Q: The target is the molybdopterin synthase sulfur carrier subunit from the TACK group.

Target sequence: MKILVEVYGVLREIMGWKKMTYKVEDGLTVASLLDLILEEYPKARDVILEGGAVKDYVKVLIDGRDFRFIEGLKTKLRDGSVVSIFPPAGGG

Starting nanobody, numbered sequentially: QLQLVESGGGLVQAGGSMRLSCAASGTISGYAMGWHRQAPGKQRELVAKIGKRAEMYDDSVKGRFTISRDNTKNTVYLQMNSLKVEDTAVYYCAAVLFGTDDFDYWGQGTQVTVSS

A model of the two together, with the target as the first chain:
Amino acid sequence: MKILVEVYGVLREIMGWKKMTYKVEDGLTVASLLDLILEEYPKARDVILEGGAVKDYVKVLIDGRDFRFIEGLKTKLRDGSVVSIFPPAGGG
Amino acid sequence: QLQLVESGGGLVQAGGSMRLSCAASGTISGYAMGWHRQAPGKQRELVAKIGKRAEMYDDSVKGRFTISRDNTKNTVYLQMNSLKVEDTAVYYCAAVLFGTDDFDYWGQGTQVTVSS
């Protein structure tokens, strides 16, 4: 299946892109997507995670809805999903 | 130590297709493999990348380009369809060891020129 990953803020500098189409296995979860992103971009780990959990101030939107209001890390993605990752907002 | 050699570039008409190959001097199974391009006067940009569980494509090439790998032949491919003049660039094969940040190994590049 194909999903669109959009990244914002400092993540754009870390990854070197704003959006990228990912071709992944069917039924991939948000947890699995984050794992494969952080394998490819290890510098993003401390931006997104604290103690193995997604930081409270990091937003992961699935088609505009916060993943925490769906099934959290167990949320399954589908073909055409748009995943948007917002790091903690910077001061000012 | 890993050496990468690109081939398959050349001149092609807009709307045409071309397949680039990247031969590695050793085992690539431990590496994510990517294709970058650099057009005249522009910075080098990631076009496509293939890892363990995902293929990634820049928005400008999605639906037109396909990256693939054959670990038994230590070779990476870029199939480019529906080529546009804007795809004209030097294309570079690159490798990054899984779990690290930056591409460690680069080929010398192959020219792709798309004429209208």

A: Every structure and every effect on binding described here comes from computation, not experiment.

Q: The first mutation is E55I, in CDR2. Binder Glu55 rests against target Lys23, a strand residue, and their backbones share a hydrogen bond. Is this design predicted to bind more tightly or more loosely than the start?

A: More loosely, so the start remains the incumbent. Ile55 keeps the backbone bond but loses the packing. Elsewhere, binder Arg53 gains contact with target Leu36 and binder Asp102 pairs with target Lys43, while binder Asp59 loses its salt bridge to target Lys19. A long, acidic side chain probably suits Lys23 better than a branched hydrocarbon.

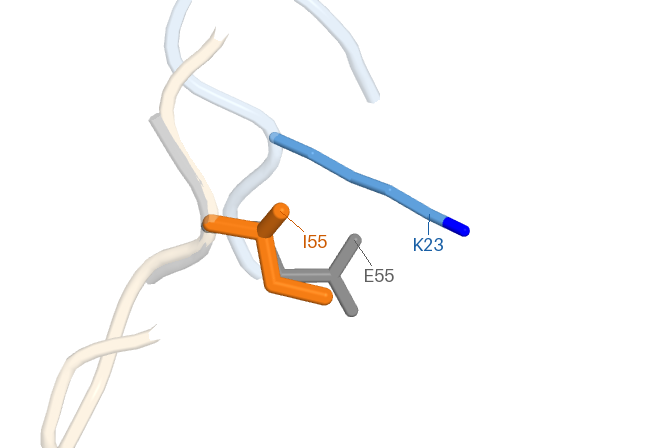
E55I beside target Lys23, with the old side chain gray, the new one orange and the target blue. Throughout, dashed lines are the polar contacts of just the one model drawn; the text goes by what most predictions agree on, which may be fewer bonds.

Q: Binder Lys52, in CDR2, forms a salt bridge with Glu39 on a target helix. True or false: K52R weakens predicted binding.

A: False; it is predicted to bind more tightly and becomes the incumbent. Arg52 keeps the salt bridge and also lies against Glu39, perhaps because its broad guanidinium group offers more surface with the same charge.

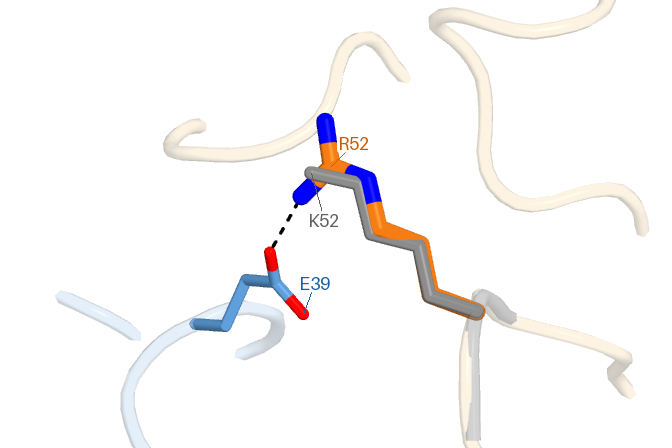
K52R with target Glu39.

Q: E55R returns to the glutamate lying against target Lys23. Is predicted binding preserved, improved or reduced?

A: Greatly reduced. Arg55 retains the backbone bond and the packing, but puts a positive charge close to Lys23, so repulsion is the likely cause. Binder Met56 also loses contact with target Trp17 and Tyr41.

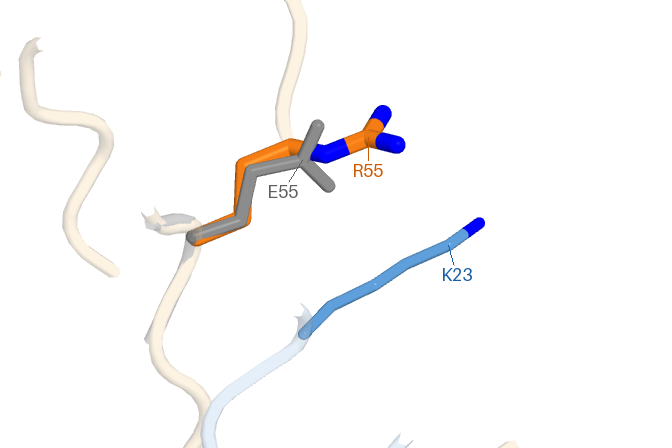
E55R with target Lys23.

Q: Binder Met56, in CDR2, nestles among target Trp17, Met20, Tyr22 and Tyr41. How does M56L alter the modelled interaction?

A: It enhances it, and Leu56 joins Arg52 in the incumbent. Leucine packs only against Tyr22 here, so the contacts do not explain the gain. A less flexible hydrophobic side chain may simply cost less to hold in place.

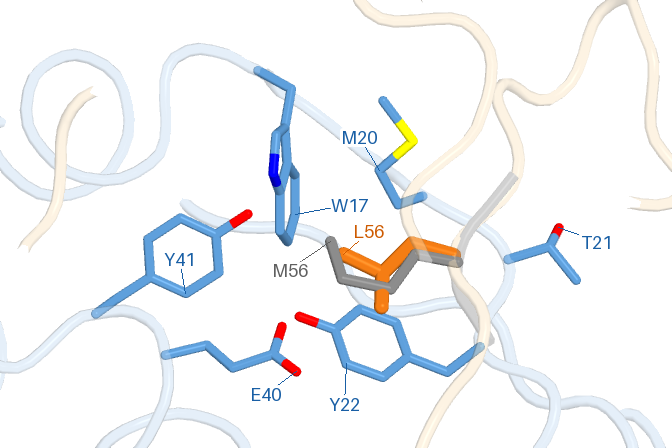
M56L among target Trp17, Met20, Thr21, Tyr22, Glu40 and Tyr41.

Q: E55T puts a small polar residue in place of the glutamate that touches target Lys23. How well is this design expected to bind?

A: Probably less well than the incumbent. Thr55 holds the backbone bond but no longer leans on Lys23. Binder Asp59 gains a salt bridge to target Lys19, while binder Lys49 loses a hydrogen bond to target Tyr41. Polarity alone seems a poor substitute for glutamate's reach and charge.

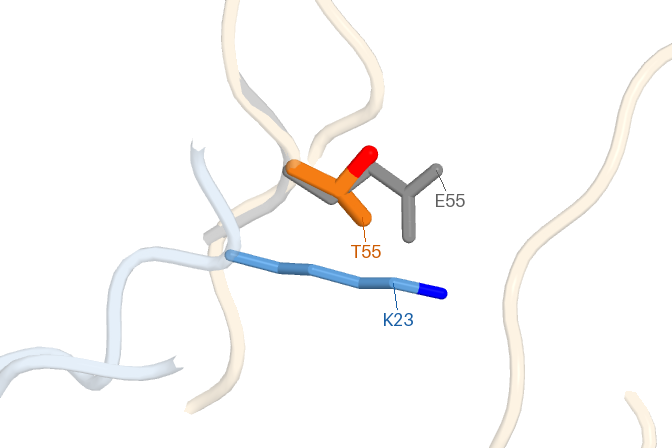
E55T with target Lys23.

Q: G51K and R53L come together in CDR2. Binder Gly51 grazes target Glu40, and binder Arg53 lies against target Leu36. Is predicted binding tighter or looser?

A: Far looser, and the design has no reliable placement on the target, so its contacts are unknown. Lysine may crowd the space glycine leaves, or the acidic helix may favor keeping arginine; the two effects cannot be separated.

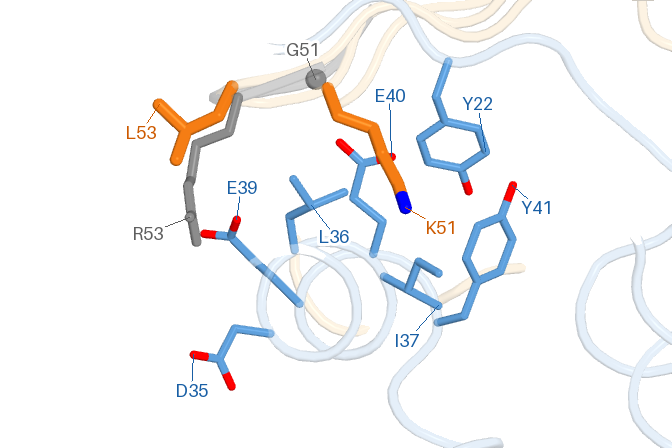
G51K and R53L laid onto the earlier design's pose, near target residues including Asp35, Leu36, Glu39 and Glu40.

Q: In CDR3, binder Thr100 brushes target Pro42, and binder Asp101 sits against target Lys43. True or false: T100R with D101S is predicted to bind less tightly than the incumbent.

A: True, so neither is kept. Arg100 only skims target Glu39, Glu40 and Pro42, and Ser101 only skims the stretch from Glu40 to Lys43. Trading firm packing for glancing contacts may explain the drop, though neither mutation is isolated.

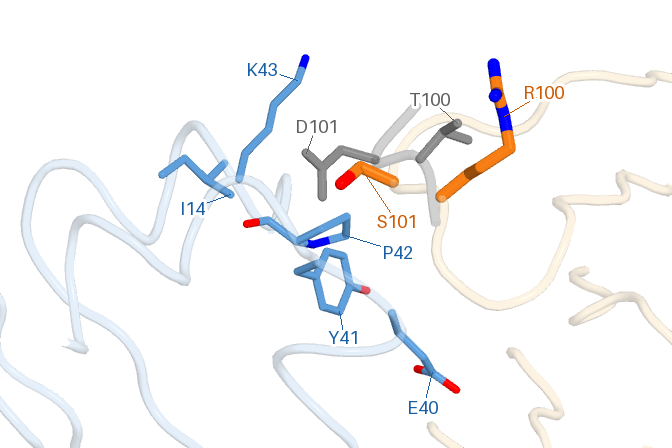
T100R and D101S with target Ile14, Glu40, Tyr41, Pro42 and Lys43.

Q: A32S and D101N arrive together. Binder Ala32, in CDR1, has no stable contact with the target, while Asp101 rests on target Lys43. Is computed binding preserved, improved or reduced?

A: Improved, and both enter the incumbent. Binder Ser32 hydrogen-bonds to target Glu40. Asn101 hydrogen-bonds to the backbones of target Ile14 and Lys43 and fits against Tyr41, Pro42 and Lys43. Binder Arg53 also gains a salt bridge to target Asp35. Both new side chains can donate hydrogen bonds where the old ones cannot, which plausibly helps, but the credit belongs to the pair.

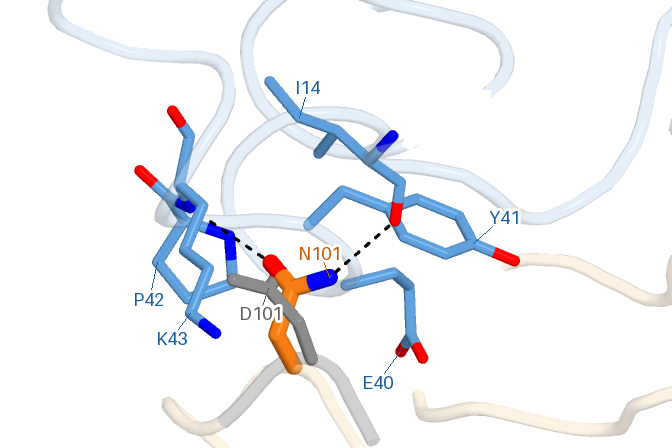
D101N with target Ile14, Glu40, Tyr41, Pro42 and Lys43.

Q: Binder Leu56 now touches target Trp17 and Tyr22, and Gly99 in CDR3 just reaches target Glu39 and Pro42. What do L56K and G99L together do to the predicted interaction?

A: They diminish it sharply, leaving no trustworthy bound arrangement. A charge in the aromatic patch around position 56 is a likely problem, although replacing glycine could also distort CDR3.

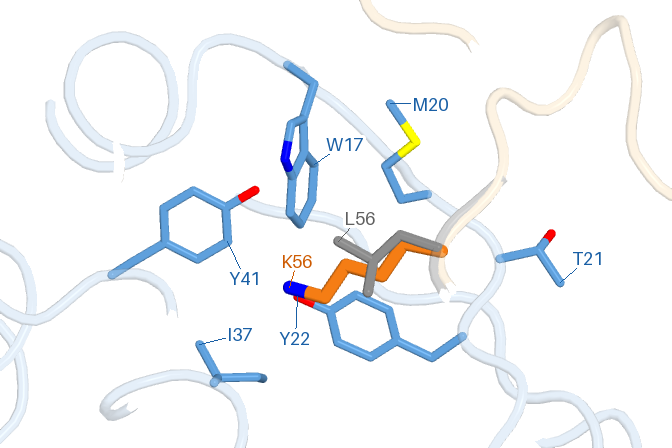
L56K laid onto the earlier design's pose, among target residues including Trp17, Met20, Tyr22 and Tyr41.

Q: L56R changes only that leucine against target Trp17 and Tyr22. How well is the nanobody expected to bind afterward?

A: Probably far less well, and again its position on the target is uncertain. This single mutation supports the inference that the patch favors a hydrophobic side chain over a long, charged one.

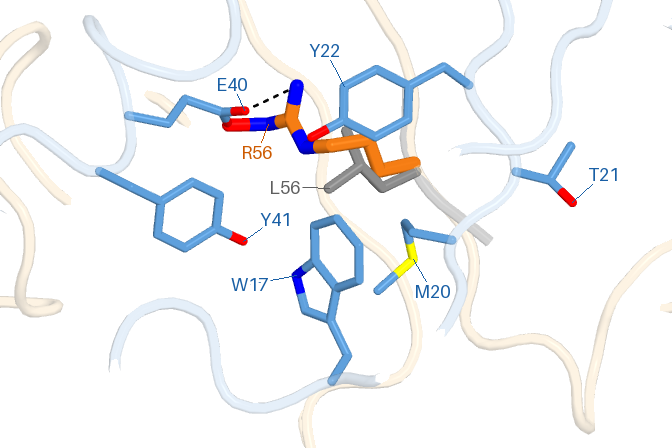
L56R with target Trp17, Met20, Thr21, Tyr22, Glu40 and Tyr41.

Q: E55D is paired with T100F. Binder Glu55 lies along target Lys23, and binder Thr100 lightly touches target Glu40 and Pro42. Does the prediction show tighter or looser binding?

A: Much looser. Asp55 keeps the backbone bond without the packing, and Phe100 merely grazes Glu40. Binder Lys49 loses its hydrogen bond to target Tyr41, and binder Asp58 its contact with target Met20. Aspartate may be too short despite its charge, but the bulky phenylalanine could also be responsible.

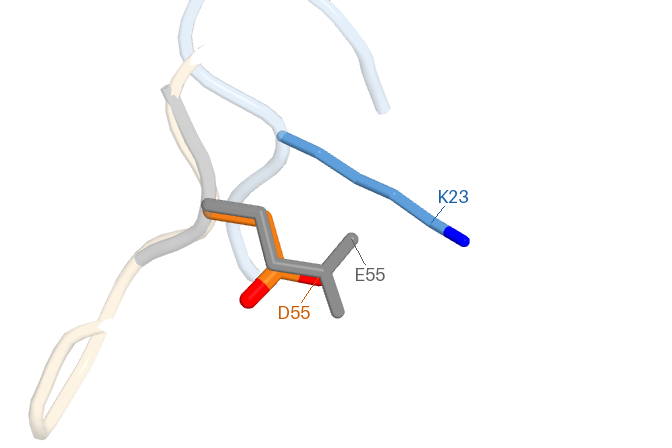
E55D with target Lys23.

Q: Binder Tyr57, in CDR2, makes a backbone-to-backbone hydrogen bond with target Thr21. True or false: Y57W lowers predicted affinity.

A: False; predicted binding is roughly equal, and the incumbent stays. Trp57 keeps the bond and spreads over target Lys2, Thr21 and Lys23. Binder Ala54 shifts from target Tyr22 to Glu40, and binder Asp59 trades packing against target Lys19 for a hydrogen bond to Thr21. The gains and losses may cancel.

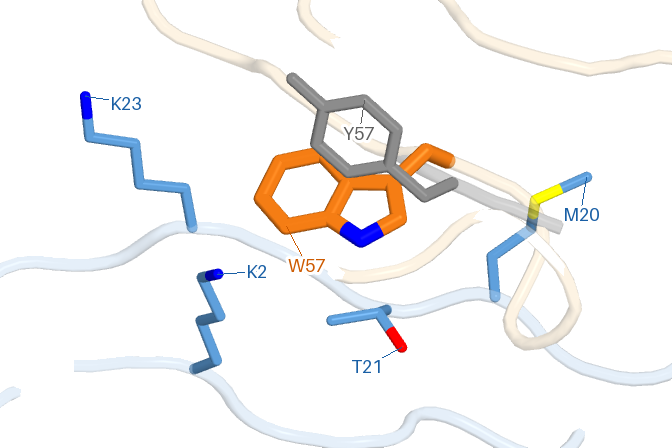
Y57W with target Lys2, Met20, Thr21 and Lys23.

Q: Binder Arg53 forms a salt bridge with target Asp35 and leans on Leu36. How does R53E change the computed interaction?

A: It is greatly diminished. Glu53 scarcely reaches target Lys23 and Leu36, the salt bridge is gone, and binder Ala54 comes off target Tyr22. A helix carrying Asp35, Glu39 and Glu40 probably disfavors another negative charge nearby.

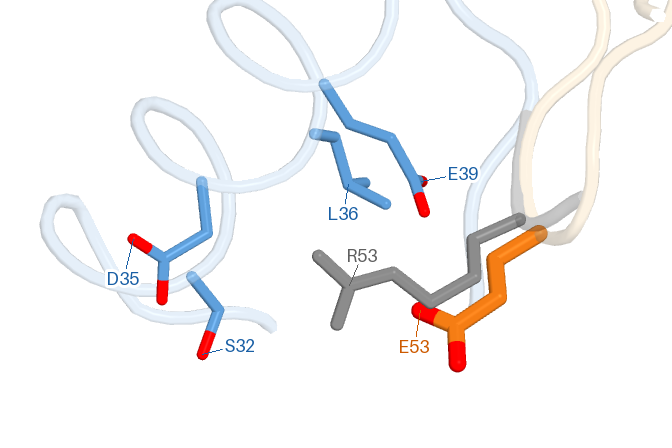
R53E with the target's Ser32, Asp35, Leu36 and Glu39.

Q: Binder Asp58, in CDR2, rests against target Met20. After D58G, how well is the design predicted to bind?

A: Probably about as well as before, so the incumbent keeps Asp58. Gly58 hardly meets Met20, which suggests that this packing contributes little.

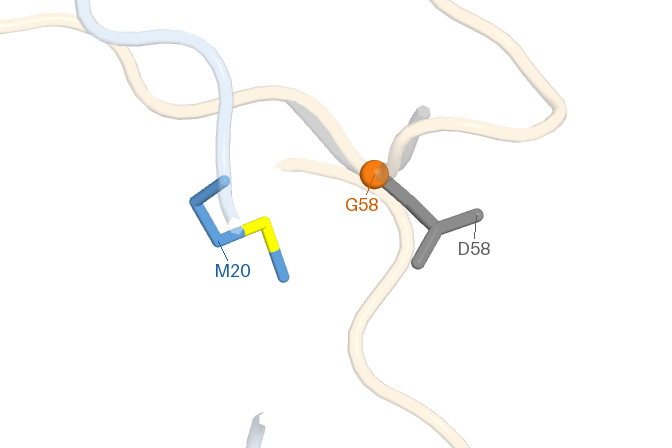
D58G with target Met20.

Q: R53L now comes with N101V. Binder Arg53 engages target Asp35 and Leu36; binder Asn101 bonds to the backbones of target Ile14 and Lys43 and lies along Tyr41 to Lys43. Is modelled binding tighter or looser?

A: Far looser, with no dependable pose from which to read contacts. Leucine cannot form the salt bridge, and valine's side chain cannot form hydrogen bonds, so either loss or both could be responsible.

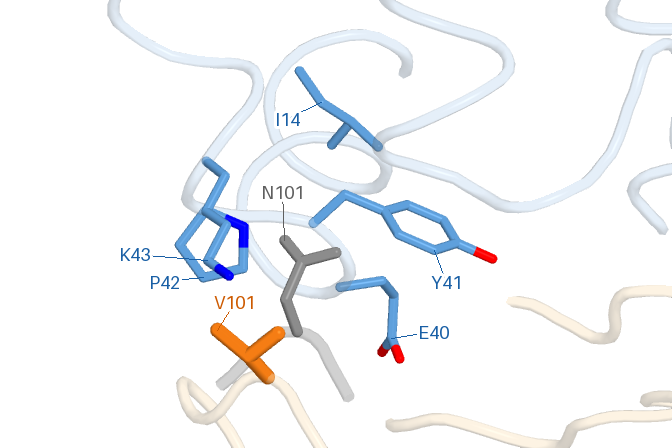
N101V with target Ile14, Glu40, Tyr41, Pro42 and Lys43.

Q: Binder Ala54, in CDR2, sits against target Tyr22. Following A54Y, is predicted binding preserved, improved or reduced?

A: Severely reduced, and no convincing complex emerges. A space that accommodates a methyl group probably cannot take a phenol ring without pushing the neighboring backbones apart.

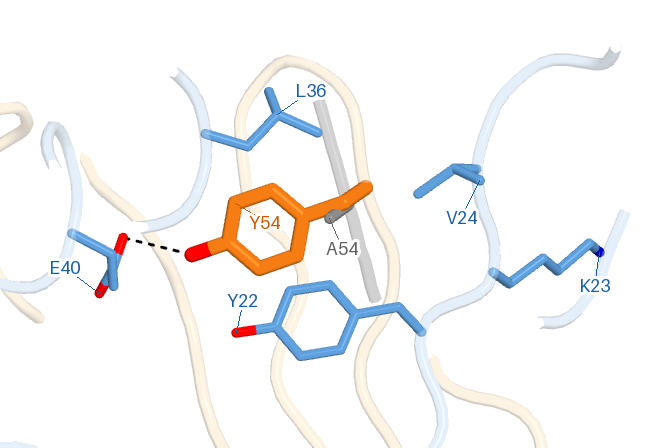
A54Y with target Tyr22, Lys23, Val24, Leu36 and Glu40.

Q: Y57F removes the hydroxyl from binder Tyr57, whose backbone bonds to target Thr21. True or false: this design is predicted to bind less tightly.

A: False; the prediction is about level, and Tyr57 stays. Phe57 makes the same backbone bond, so the hydroxyl appears dispensable.

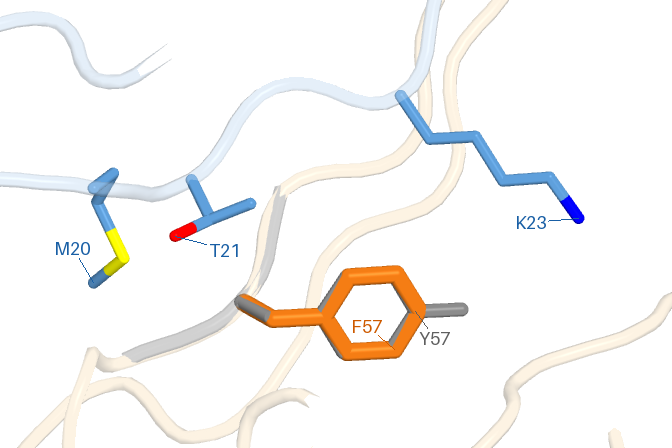
Y57F with target Met20, Thr21 and Lys23.

Q: Which design is best overall?

A: The incumbent carrying A32S, K52R, M56L and D101N. Its interface is modelled with confidence, and it is predicted to bind far better than the start.

Final sequence: QLQLVESGGGLVQAGGSMRLSCAASGTISGYSMGWHRQAPGKQRELVAKIGRRAELYDDSVKGRFTISRDNTKNTVYLQMNSLKVEDTAVYYCAAVLFGTNDFDYWGQGTQVTVSS

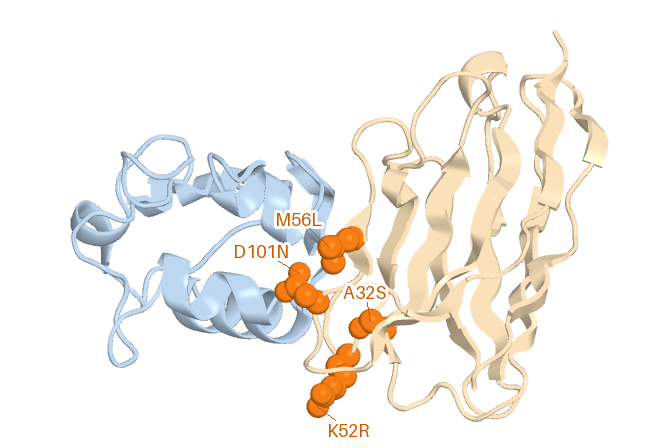
The whole final complex, with the target pale blue, the binder pale orange and the side chains that differ from the start as orange spheres.

Q: What does this target want from a binder?

A: The predictions favor a CDR2 that runs along the target strand, with binder positions 55 and 57 making backbone bonds to target Lys23 and Thr21. Along that stretch they favor a small residue at 54, glutamate at 55 beside Lys23, and hydrophobic leucine at 56 against target Trp17 and Tyr22. Position 57 accepts other aromatic rings, and 58 tolerates glycine.

Facing the acidic helix, they favor positive charges and hydrogen-bond donors: binder Arg53 for target Asp35, and binder Lys49 and Ser32 for target Glu40. Arginine is preferred to lysine at 52, although its contact with target Glu39 is not evident in the final complex. In CDR3, Asn101 reaches the target backbone, with its benefit seen only alongside Ser32.

The predictions argue against bulk at 54, replacing glutamate at 55 (especially with a positive charge), a positive charge at 56 and a negative charge at 53.